The target is a DUF4097 family beta strand repeat-containing protein from Streptomyces, possibly just one domain of it. The site spans several neighbouring strands and their adjoining loops, a surface rich in arginine. The binder is a nanobody.

Target sequence: MAAETSSGAIDLTPAAAQSVRAKTSNGSITVTVPKAHYRVSAETSNGDKHLGVVQDPAGRYRLDLTTSKGDITAKTA

Starting nanobody: QVQLQESGGGLVQAGGSLRLSCAAAGRTSSILWQGWFRQAPGKEREFVGTMNMRSGSIYYADSVKGRFIISRDNAKNTVYLQMNSLKPEDTAVYYCAADGEDSFSGGPYDYWGQGTQVTVSS

The two are predicted to dock like this:
Amino acid sequence: MAAETSSGAIDLTPAAAQSVRAKTSNGSITVTVPKAHYRVSAETSNGDKHLGVVQDPAGRYRLDLTTSKGDITAKTA
Amino acid sequence: QVQLQESGGGLVQAGGSLRLSCAAAGRTSSILWQGWFRQAPGKEREFVGTMNMRSGSIYYADSVKGRFIISRDNAKNTVYLQMNSLKPEDTAVYYCAADGEDSFSGGPYDYWGQGTQVTVSS
Repeated sequence: MAAETSSGAIDLTPAAAQSVRAKTSNGSITVTVPKAHYRVSAETSNGDKHLGVVQDPAGRYRLDLTTSKGDITAKTA
Repeated sequence: QVQLQESGGGLVQAGGSLRLSCAAAGRTSSILWQGWFRQAPGKEREFVGTMNMRSGSIYYADSVKGRFIISRDNAKNTVYLQMNSLKPEDTAVYYCAADGEDSFSGGPYDYWGQGTQVTVSS
């Protein structure tokens, strides 16, 4: 699943565990995912990261979440 | 496409050191994760350590923390595994693995090298 914008918040809630890519420049990113092991790459220049998923560098699914201004939240459903 | 080639394996005495190299070729700018796995005879392949190529964050399996160091040379598109204080239980085939932005769903890592043998004798 992928979403990209130049501005605005991204809010994704996939029904099944899967890799997610979300990129914006001005806005917060929220992803709500099923419980699974995720390889998390979350980057923001001017925001906080709230990562409430199981982070596993050997995990099956990738969360690739990038913004410049805004918070990044990854949580389980 | 990404191609990975490991090198630097060999025979070493317990307590010794080796440095493995993993050179990447092809669409190397798409690599987000590049790391190391190993497989000993009769065992499942296990995670050793990996680097997030965007942030530079490095993660290790508990069994190698403090002994193994991952580093990179971006000019050579190469990731290294410095293995120190080697033990006989570190004997395995070591595989380089990478995952990129164009990774397909369902798999942990999409690209794998052929492996390099590391043997630690007592």

Residues are numbered sequentially along each chain, with no antibody numbering scheme. Every structure here, and every gain, loss or tie, is computed rather than measured. Each round mutates the current lead, the highest-ranked nanobody so far.

Round 1. What does G106N do in CDR3, where the backbone of Gly106 hydrogen-bonds to the target's Arg60?

Prediction: The design ranks about the same, and the lead is unchanged. Asn106 keeps that bond, adds one to the backbone of target Ser19 and rests against Gln18 and Tyr61. These extra contacts bring no evident benefit.

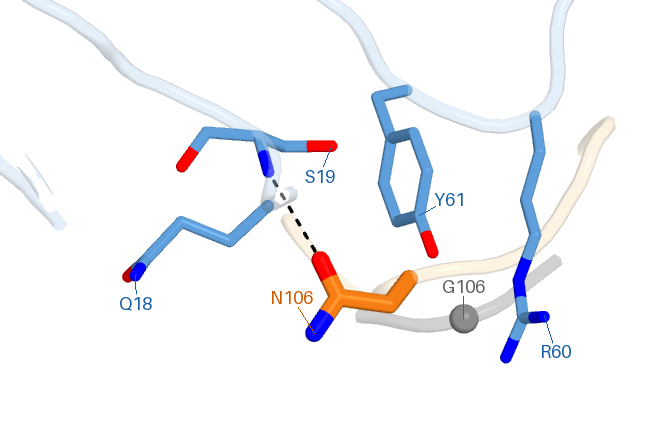
G106N near target Gln18, Ser19, Arg60 and Tyr61, with the old side chain gray, the new one orange and target residues blue. Here and below, any dashes link polar atoms that lie close in one sampled model; the text counts only contacts that most of the models share.

Round 2. In CDR1, Trp33 lies against the target's Arg39. How does W33E fare?

Prediction: It ranks far lower, and the binder cannot be placed reliably. Glutamate could in principle pair with arginine, but the broad face of the tryptophan ring probably matters more.

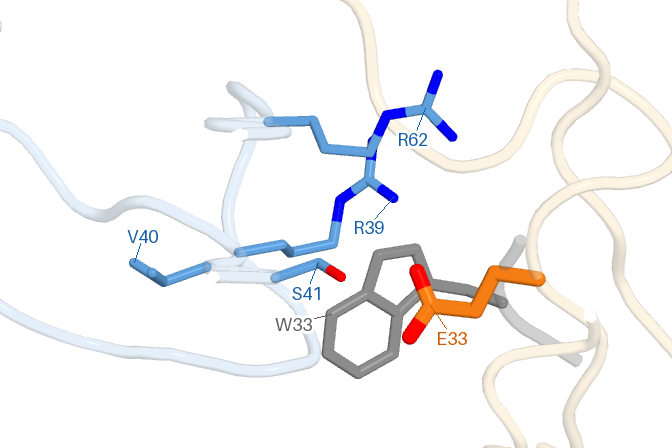
W33E beside target Arg39, Val40, Ser41 and Arg62.

Round 3. What happens with Q34M, R54N, E101P and F104Y together? Gln34 and Phe104 have no consistent partner. Arg54 touches target Glu43, forms a salt bridge with Asp64 and hydrogen-bonds to Thr66. Glu101 pairs with target Arg21 and bonds to Arg62 through its backbone.

Prediction: Predicted affinity decreases, and the binding pose becomes uncertain. Lost charge pairs or a proline-stiffened CDR3 could be responsible, but no single mutation can be blamed.

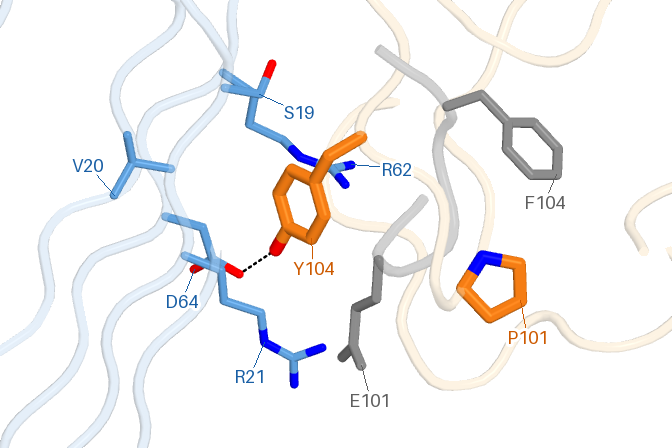
F104Y and E101P near target Ser19, Arg21, Arg62 and Asp64.

Round 4. How does W33E fare alongside T50Y, S103Y and P108Q? Trp33 meets the target's Arg39, Thr50 meets Pro57, Ser103 grazes Arg62, and the backbone of Pro108 bonds to Arg39.

Prediction: The design ranks far lower, with no dependable pose. W33E is similarly costly alone, so this says little about the other mutations.

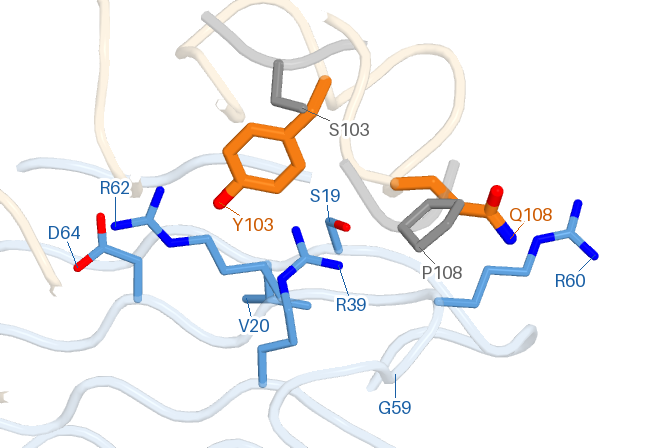
P108Q and S103Y near target Arg39, Arg60 and Arg62.

Round 5. Asn52 in CDR2 hydrogen-bonds to the target's Ser41. What follows from N52S?

Prediction: The modelled interface deteriorates and its geometry is left in doubt. Serine is also polar, but may be too short to make the same bond.

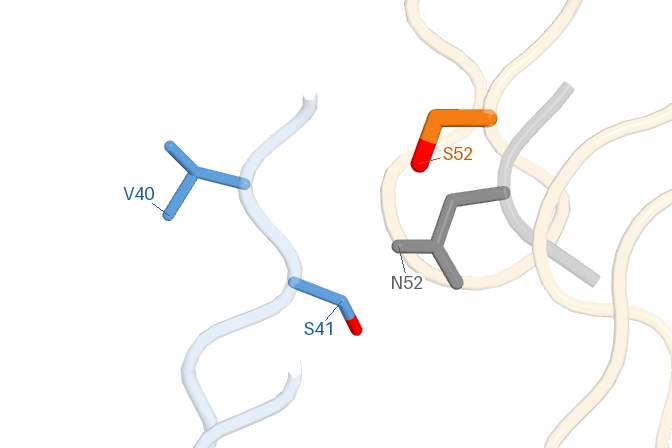
N52S beside target Val40 and Ser41.

Round 6. Asp99 in CDR3 forms salt bridges with the target's Arg39 and Arg62. What does D99W do?

Prediction: Predicted affinity falls, and no trustworthy pose emerges. Tryptophan can stack on arginine, but this spot seems to suit a compact negative charge.

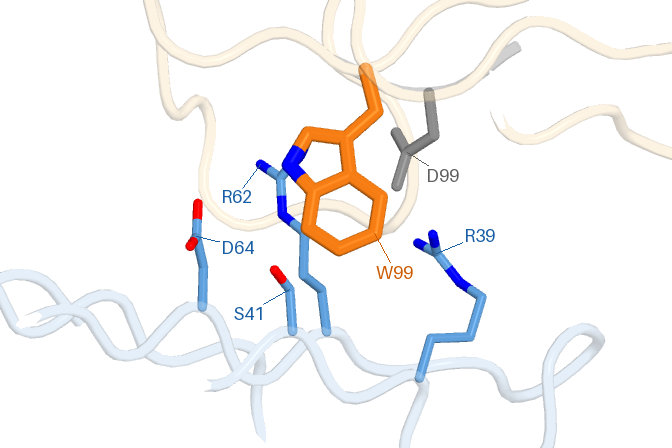
D99W near target Arg39, Ser41, Arg62 and Asp64.

Round 7. What comes of combining E101Q, S103N, F104L and G106N? Glu101 engages the target's Arg21 and Arg62, Ser103 brushes Arg62, Phe104 has no regular contact, and Gly106 bonds to Arg60.

Prediction: The design ranks higher and becomes the current lead. Gln101 gives up the salt bridge but bonds to target Arg21 through its backbone. Leu104 nestles against target Ala2, Ser19 and Arg21, while Asn106 hydrogen-bonds to Ser19 and touches Tyr61. The backbones of binder Asn103 and Ser105 bond to target Arg62, and that of Gly107 to Arg60. The loop seems to settle more closely along the target. G106N is neutral alone, and the credit cannot be assigned to any one mutation.

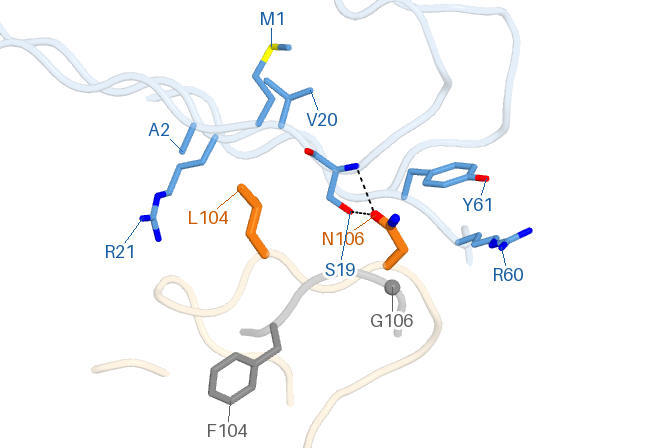
F104L and G106N near target Ala2, Ser19, Arg21 and Tyr61, with the old binder laid onto the new pose.

Round 8. How do D102R, N103I, L104D and S105G affect this loop? Asp102 lightly touches the target's Arg21, and Leu104 sits against Ala2, Ser19 and Arg21. The Asn103 backbone bonds to target Arg62, and the Ser105 backbone to Ser19 and Arg62.

Prediction: The modelled interface deteriorates, so the lead stands. Arg102 only skims target Arg62, and the other new residues make no lasting contact. Binder Gln101 and Asn106 also lose their bonds to target Arg21 and Ser19, suggesting that this stretch holds on as a unit.

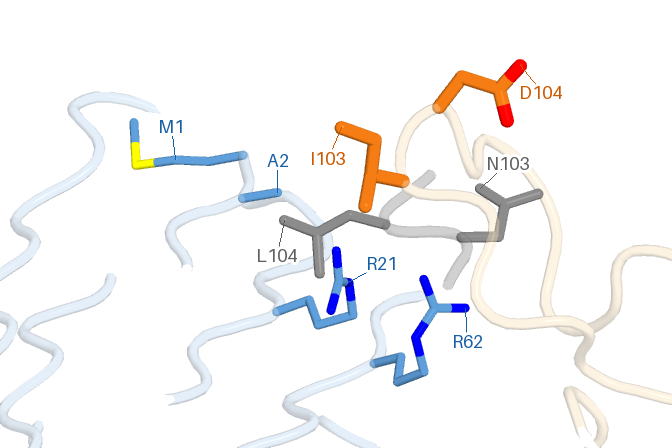
L104D and N103I near target Ala2, Arg21 and Arg62, with the old binder laid onto the new pose.

Round 9. What about S105D alone, where the serine's backbone bonds to the target's Ser19 and Arg62?

Prediction: Predicted affinity increases sharply, making this the current lead. Asp105 keeps the backbone bond to Arg62. Binder Thr50 regains contact with target Pro57, while Trp33 loosens from Arg39, and binder Asp99 and Asn103 lose some contact with Arg62. These shifts do not explain so large a gain. Negative charge may suit the arginine-rich surface, though Asp105 shows no salt bridge.

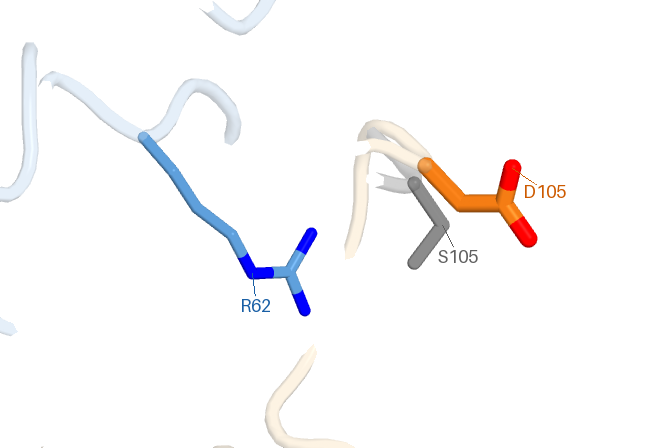
S105D beside target Arg62.

Round 10. Tyr109 leans on the target's Arg39 and hydrogen-bonds to the backbone of Pro57. What is the effect of Y109A?

Prediction: The design ranks far lower and has no reliable placement. Alanine offers neither the ring nor the hydroxyl, and both probably help seat CDR3.

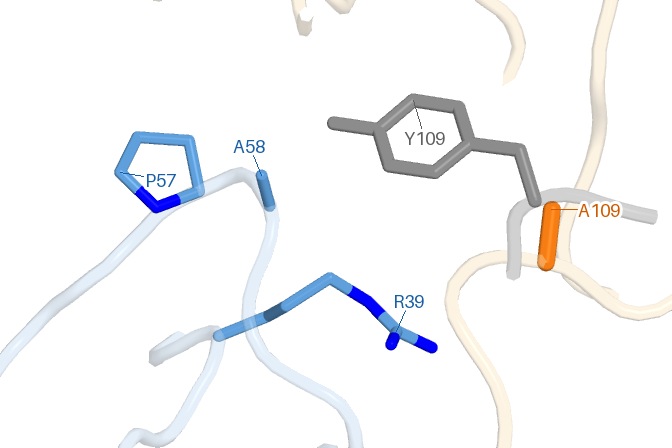
Y109A near target Arg39, Pro57 and Ala58.

Round 11. Trp33 now only grazes the target's Arg39, Val40, Ser41 and Pro57. How does W33G fare?

Prediction: Predicted affinity drops steeply, and the pose is unresolved. Even with light contacts, the ring may fill space or support the surrounding binder loops.

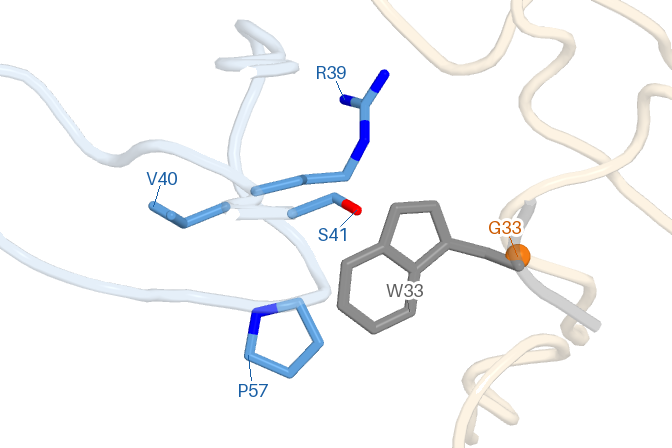
W33G near target Arg39, Val40, Ser41 and Pro57.

Round 12. What results from S30D, W33Y, L104Y and N106G? Ser30 has no stable partner, and Trp33 brushes the patch around target Arg39. Leu104 contacts target Ser19 and Arg21, while Asn106 bonds to Ser19 and touches Tyr61.

Prediction: The modelled interface deteriorates badly, leaving no credible pose. Several contacting side chains change at once, so whether tyrosine alone could replace Trp33 remains open.

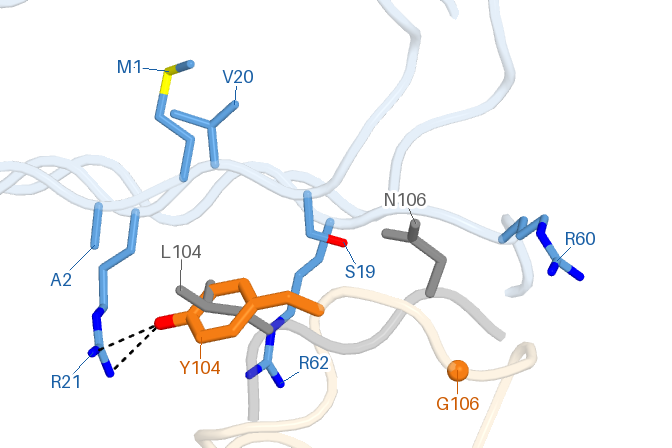
L104Y and N106G near target Ser19, Arg21, Arg60 and Arg62.

Round 13. Tyr59 in CDR2 rests on the target's Pro57. What does Y59N change?

Prediction: It ranks much lower. Asn59 still touches Pro57, but binder Pro108 loses a backbone bond to target Arg62. Aromatic rings fit well against proline, and a small amide is probably a poor substitute.

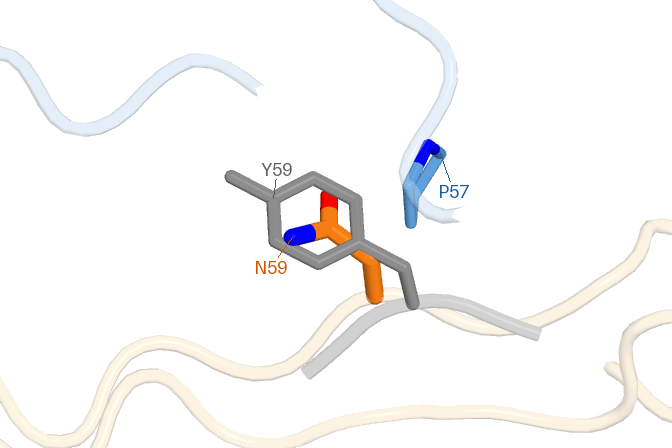
Y59N beside target Pro57.

Round 14. Asp110 forms a salt bridge with the target's Arg62. How does the longer side chain of D110E fare?

Prediction: The modelled interface improves, and this becomes the current lead. Glu110 has no persistent target contact, yet binder Trp33 returns to target Arg39 and the Gly107 backbone gains a bond to Arg62. Giving up the salt bridge may let Arg62 settle against the CDR3 backbone.

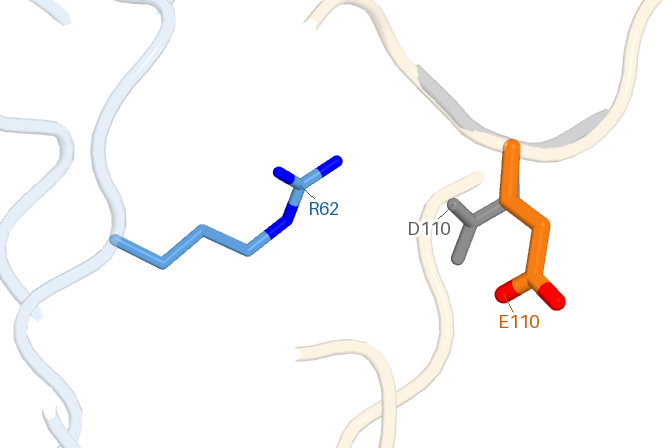
D110E beside target Arg62.

Round 15. Asn106 bonds to both the side chain and backbone of target Ser19, touches Tyr61, and bonds to Arg60 through its own backbone. What does N106Q do?

Prediction: Predicted affinity decreases greatly. Gln106 reaches Arg60 and Tyr61 but no longer bonds to Ser19. Binder Gln101 and Asp105 also lose backbone bonds to target Arg21 and Ser19, respectively. The longer amide probably pushes the loop out of register.

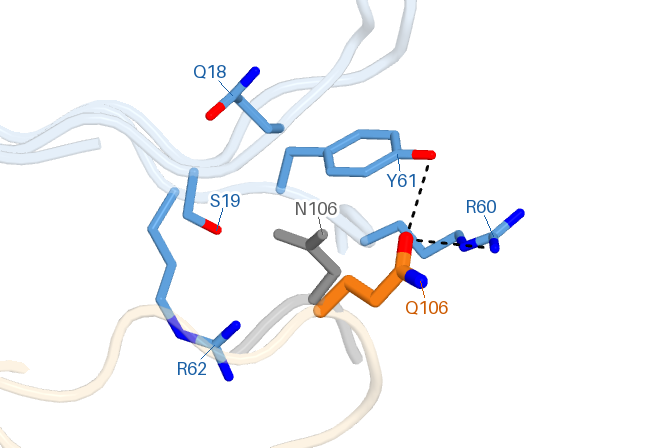
N106Q near target Ser19, Arg60 and Tyr61.

Round 16. The backbone of Gly107 bonds to the target's Arg39, Arg60 and Arg62. What happens with G107Q?

Prediction: The design ranks far lower. Gln107 keeps the bonds to Arg60 and Arg62, but binder Pro108 takes over the one to Arg39. Binder Asn103 gains contact with target Arg62, while Leu32 leaves Ser41. This reshuffling hardly explains the drop, though glycine may permit a backbone shape that glutamine strains.

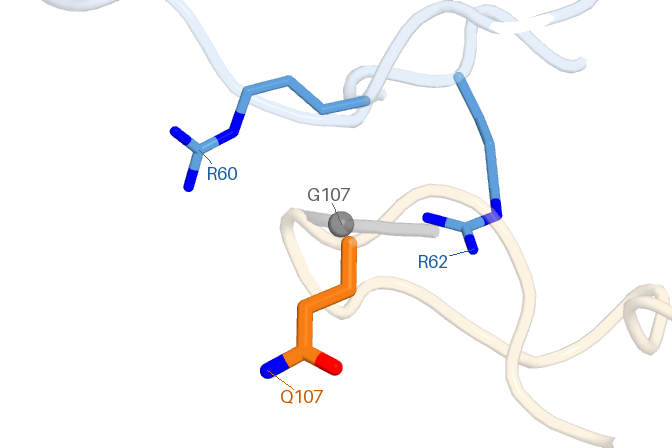
G107Q beside target Arg60 and Arg62.

Round 17. In the current lead, the Asp105 backbone bonds to target Ser19 and Arg62. How does D105V fare?

Prediction: Predicted affinity plunges, and the pose becomes unreliable. Valine removes the charge, and its branched shape may also distort the loop.

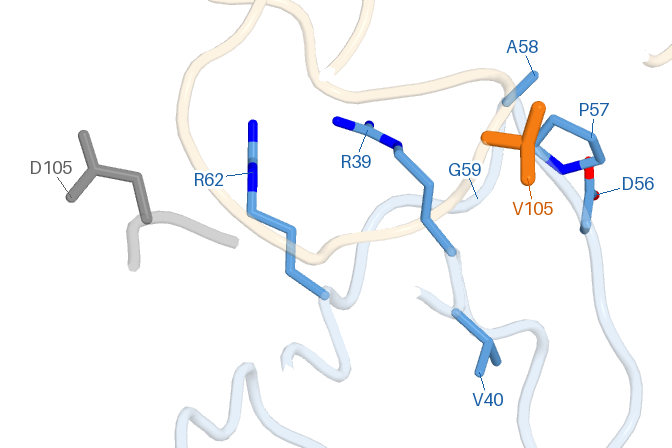
D105V near target Arg39, Pro57 and Arg62, with the variant laid onto the earlier design's pose.

Round 18. What do W33S, Y59R, N106S and Y109W do together? Trp33 contacts the target's Arg39 and Val40, and Tyr59 contacts Pro57. Asn106 engages target Ser19, Arg60 and Tyr61, while Tyr109 spans Arg39 and Pro57.

Prediction: The modelled interface deteriorates severely, with no clear binding pose. Each position has already proved sensitive alone, so any of these mutations could contribute.

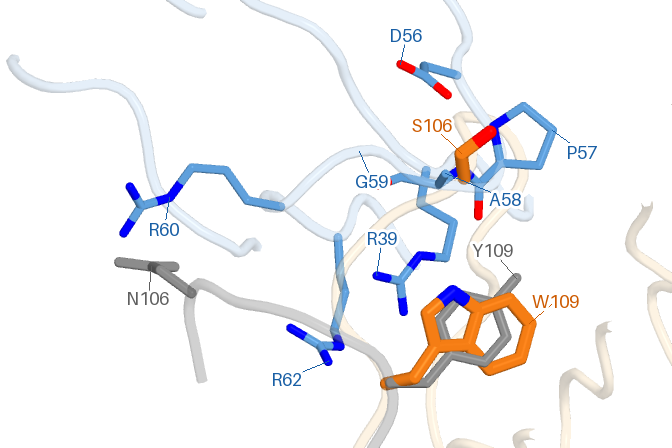
Y109W and N106S near target Arg39, Pro57 and Arg60, with the variant laid onto the earlier design's pose.

Round 19. Arg54 forms a salt bridge with the target's Asp64. What is the effect of R54F?

Prediction: It ranks far lower. Phe54 finds no consistent partner, binder Trp33 loses target Val40, and binder Asp105 loses its bond to Ser19. The charge pair likely anchors this side of the interface.

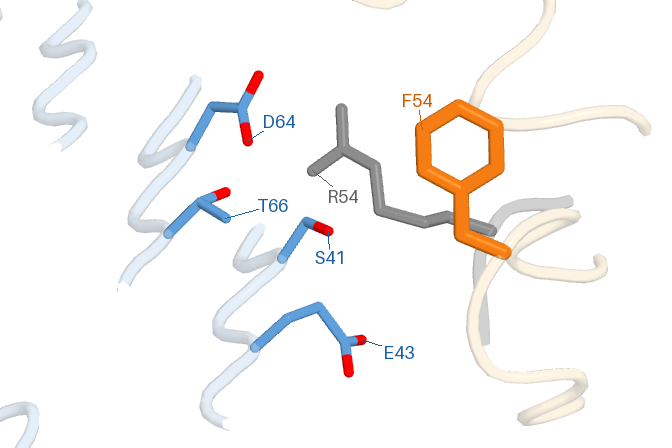
R54F near target Ser41, Glu43, Asp64 and Thr66.

The best design overall is the lead from round 14. It ranks far higher than the starting nanobody and has a confidently predicted interface. Its mutations all lie in CDR3: E101Q, S103N, F104L, S105D, G106N and D110E.

Final nanobody: QVQLQESGGGLVQAGGSLRLSCAAAGRTSSILWQGWFRQAPGKEREFVGTMNMRSGSIYYADSVKGRFIISRDNAKNTVYLQMNSLKPEDTAVYYCAADGQDNLDNGPYEYWGQGTQVTVSS

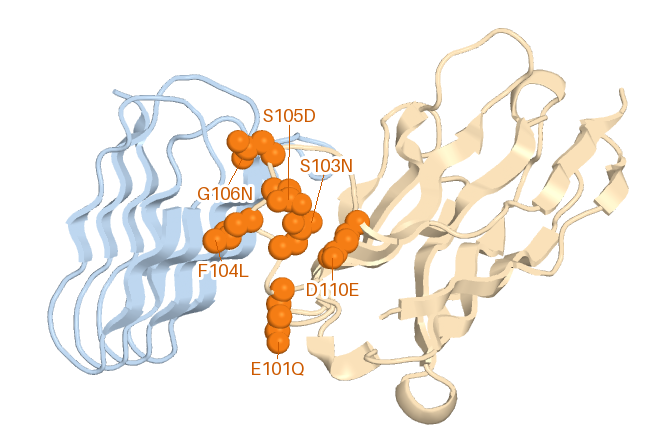
The final complex, with the target pale blue, the binder pale orange and side chains that differ from the start as orange spheres.

So what does this target want? The predictions favor a CDR3 that lays its backbone along target Ser19, Arg21, Arg60 and Arg62. That means aspartate at binder position 105, asparagine at 106 to reach Ser19, and glycine at 107. Leu104 adds nonpolar contact, although its contribution is never isolated. At 110, glutamate is preferred to aspartate despite the lost salt bridge.

Around that loop, the predictions favor aromatic rings and matched polar partners. Binder Trp33 and Tyr109 flank target Arg39, and Tyr59 covers Pro57, with framework Phe37 and Phe47 against Ala58. Binder Asp99 pairs with target Arg39 and Arg62, Arg54 with Asp64, and Asn52 with Ser41.

The predictions argue against shrinking the aromatics at 33, 59 and 109, putting hydrophobic side chains at 54, 99 or 105, shortening Asn52, lengthening Asn106 or adding bulk at Gly107.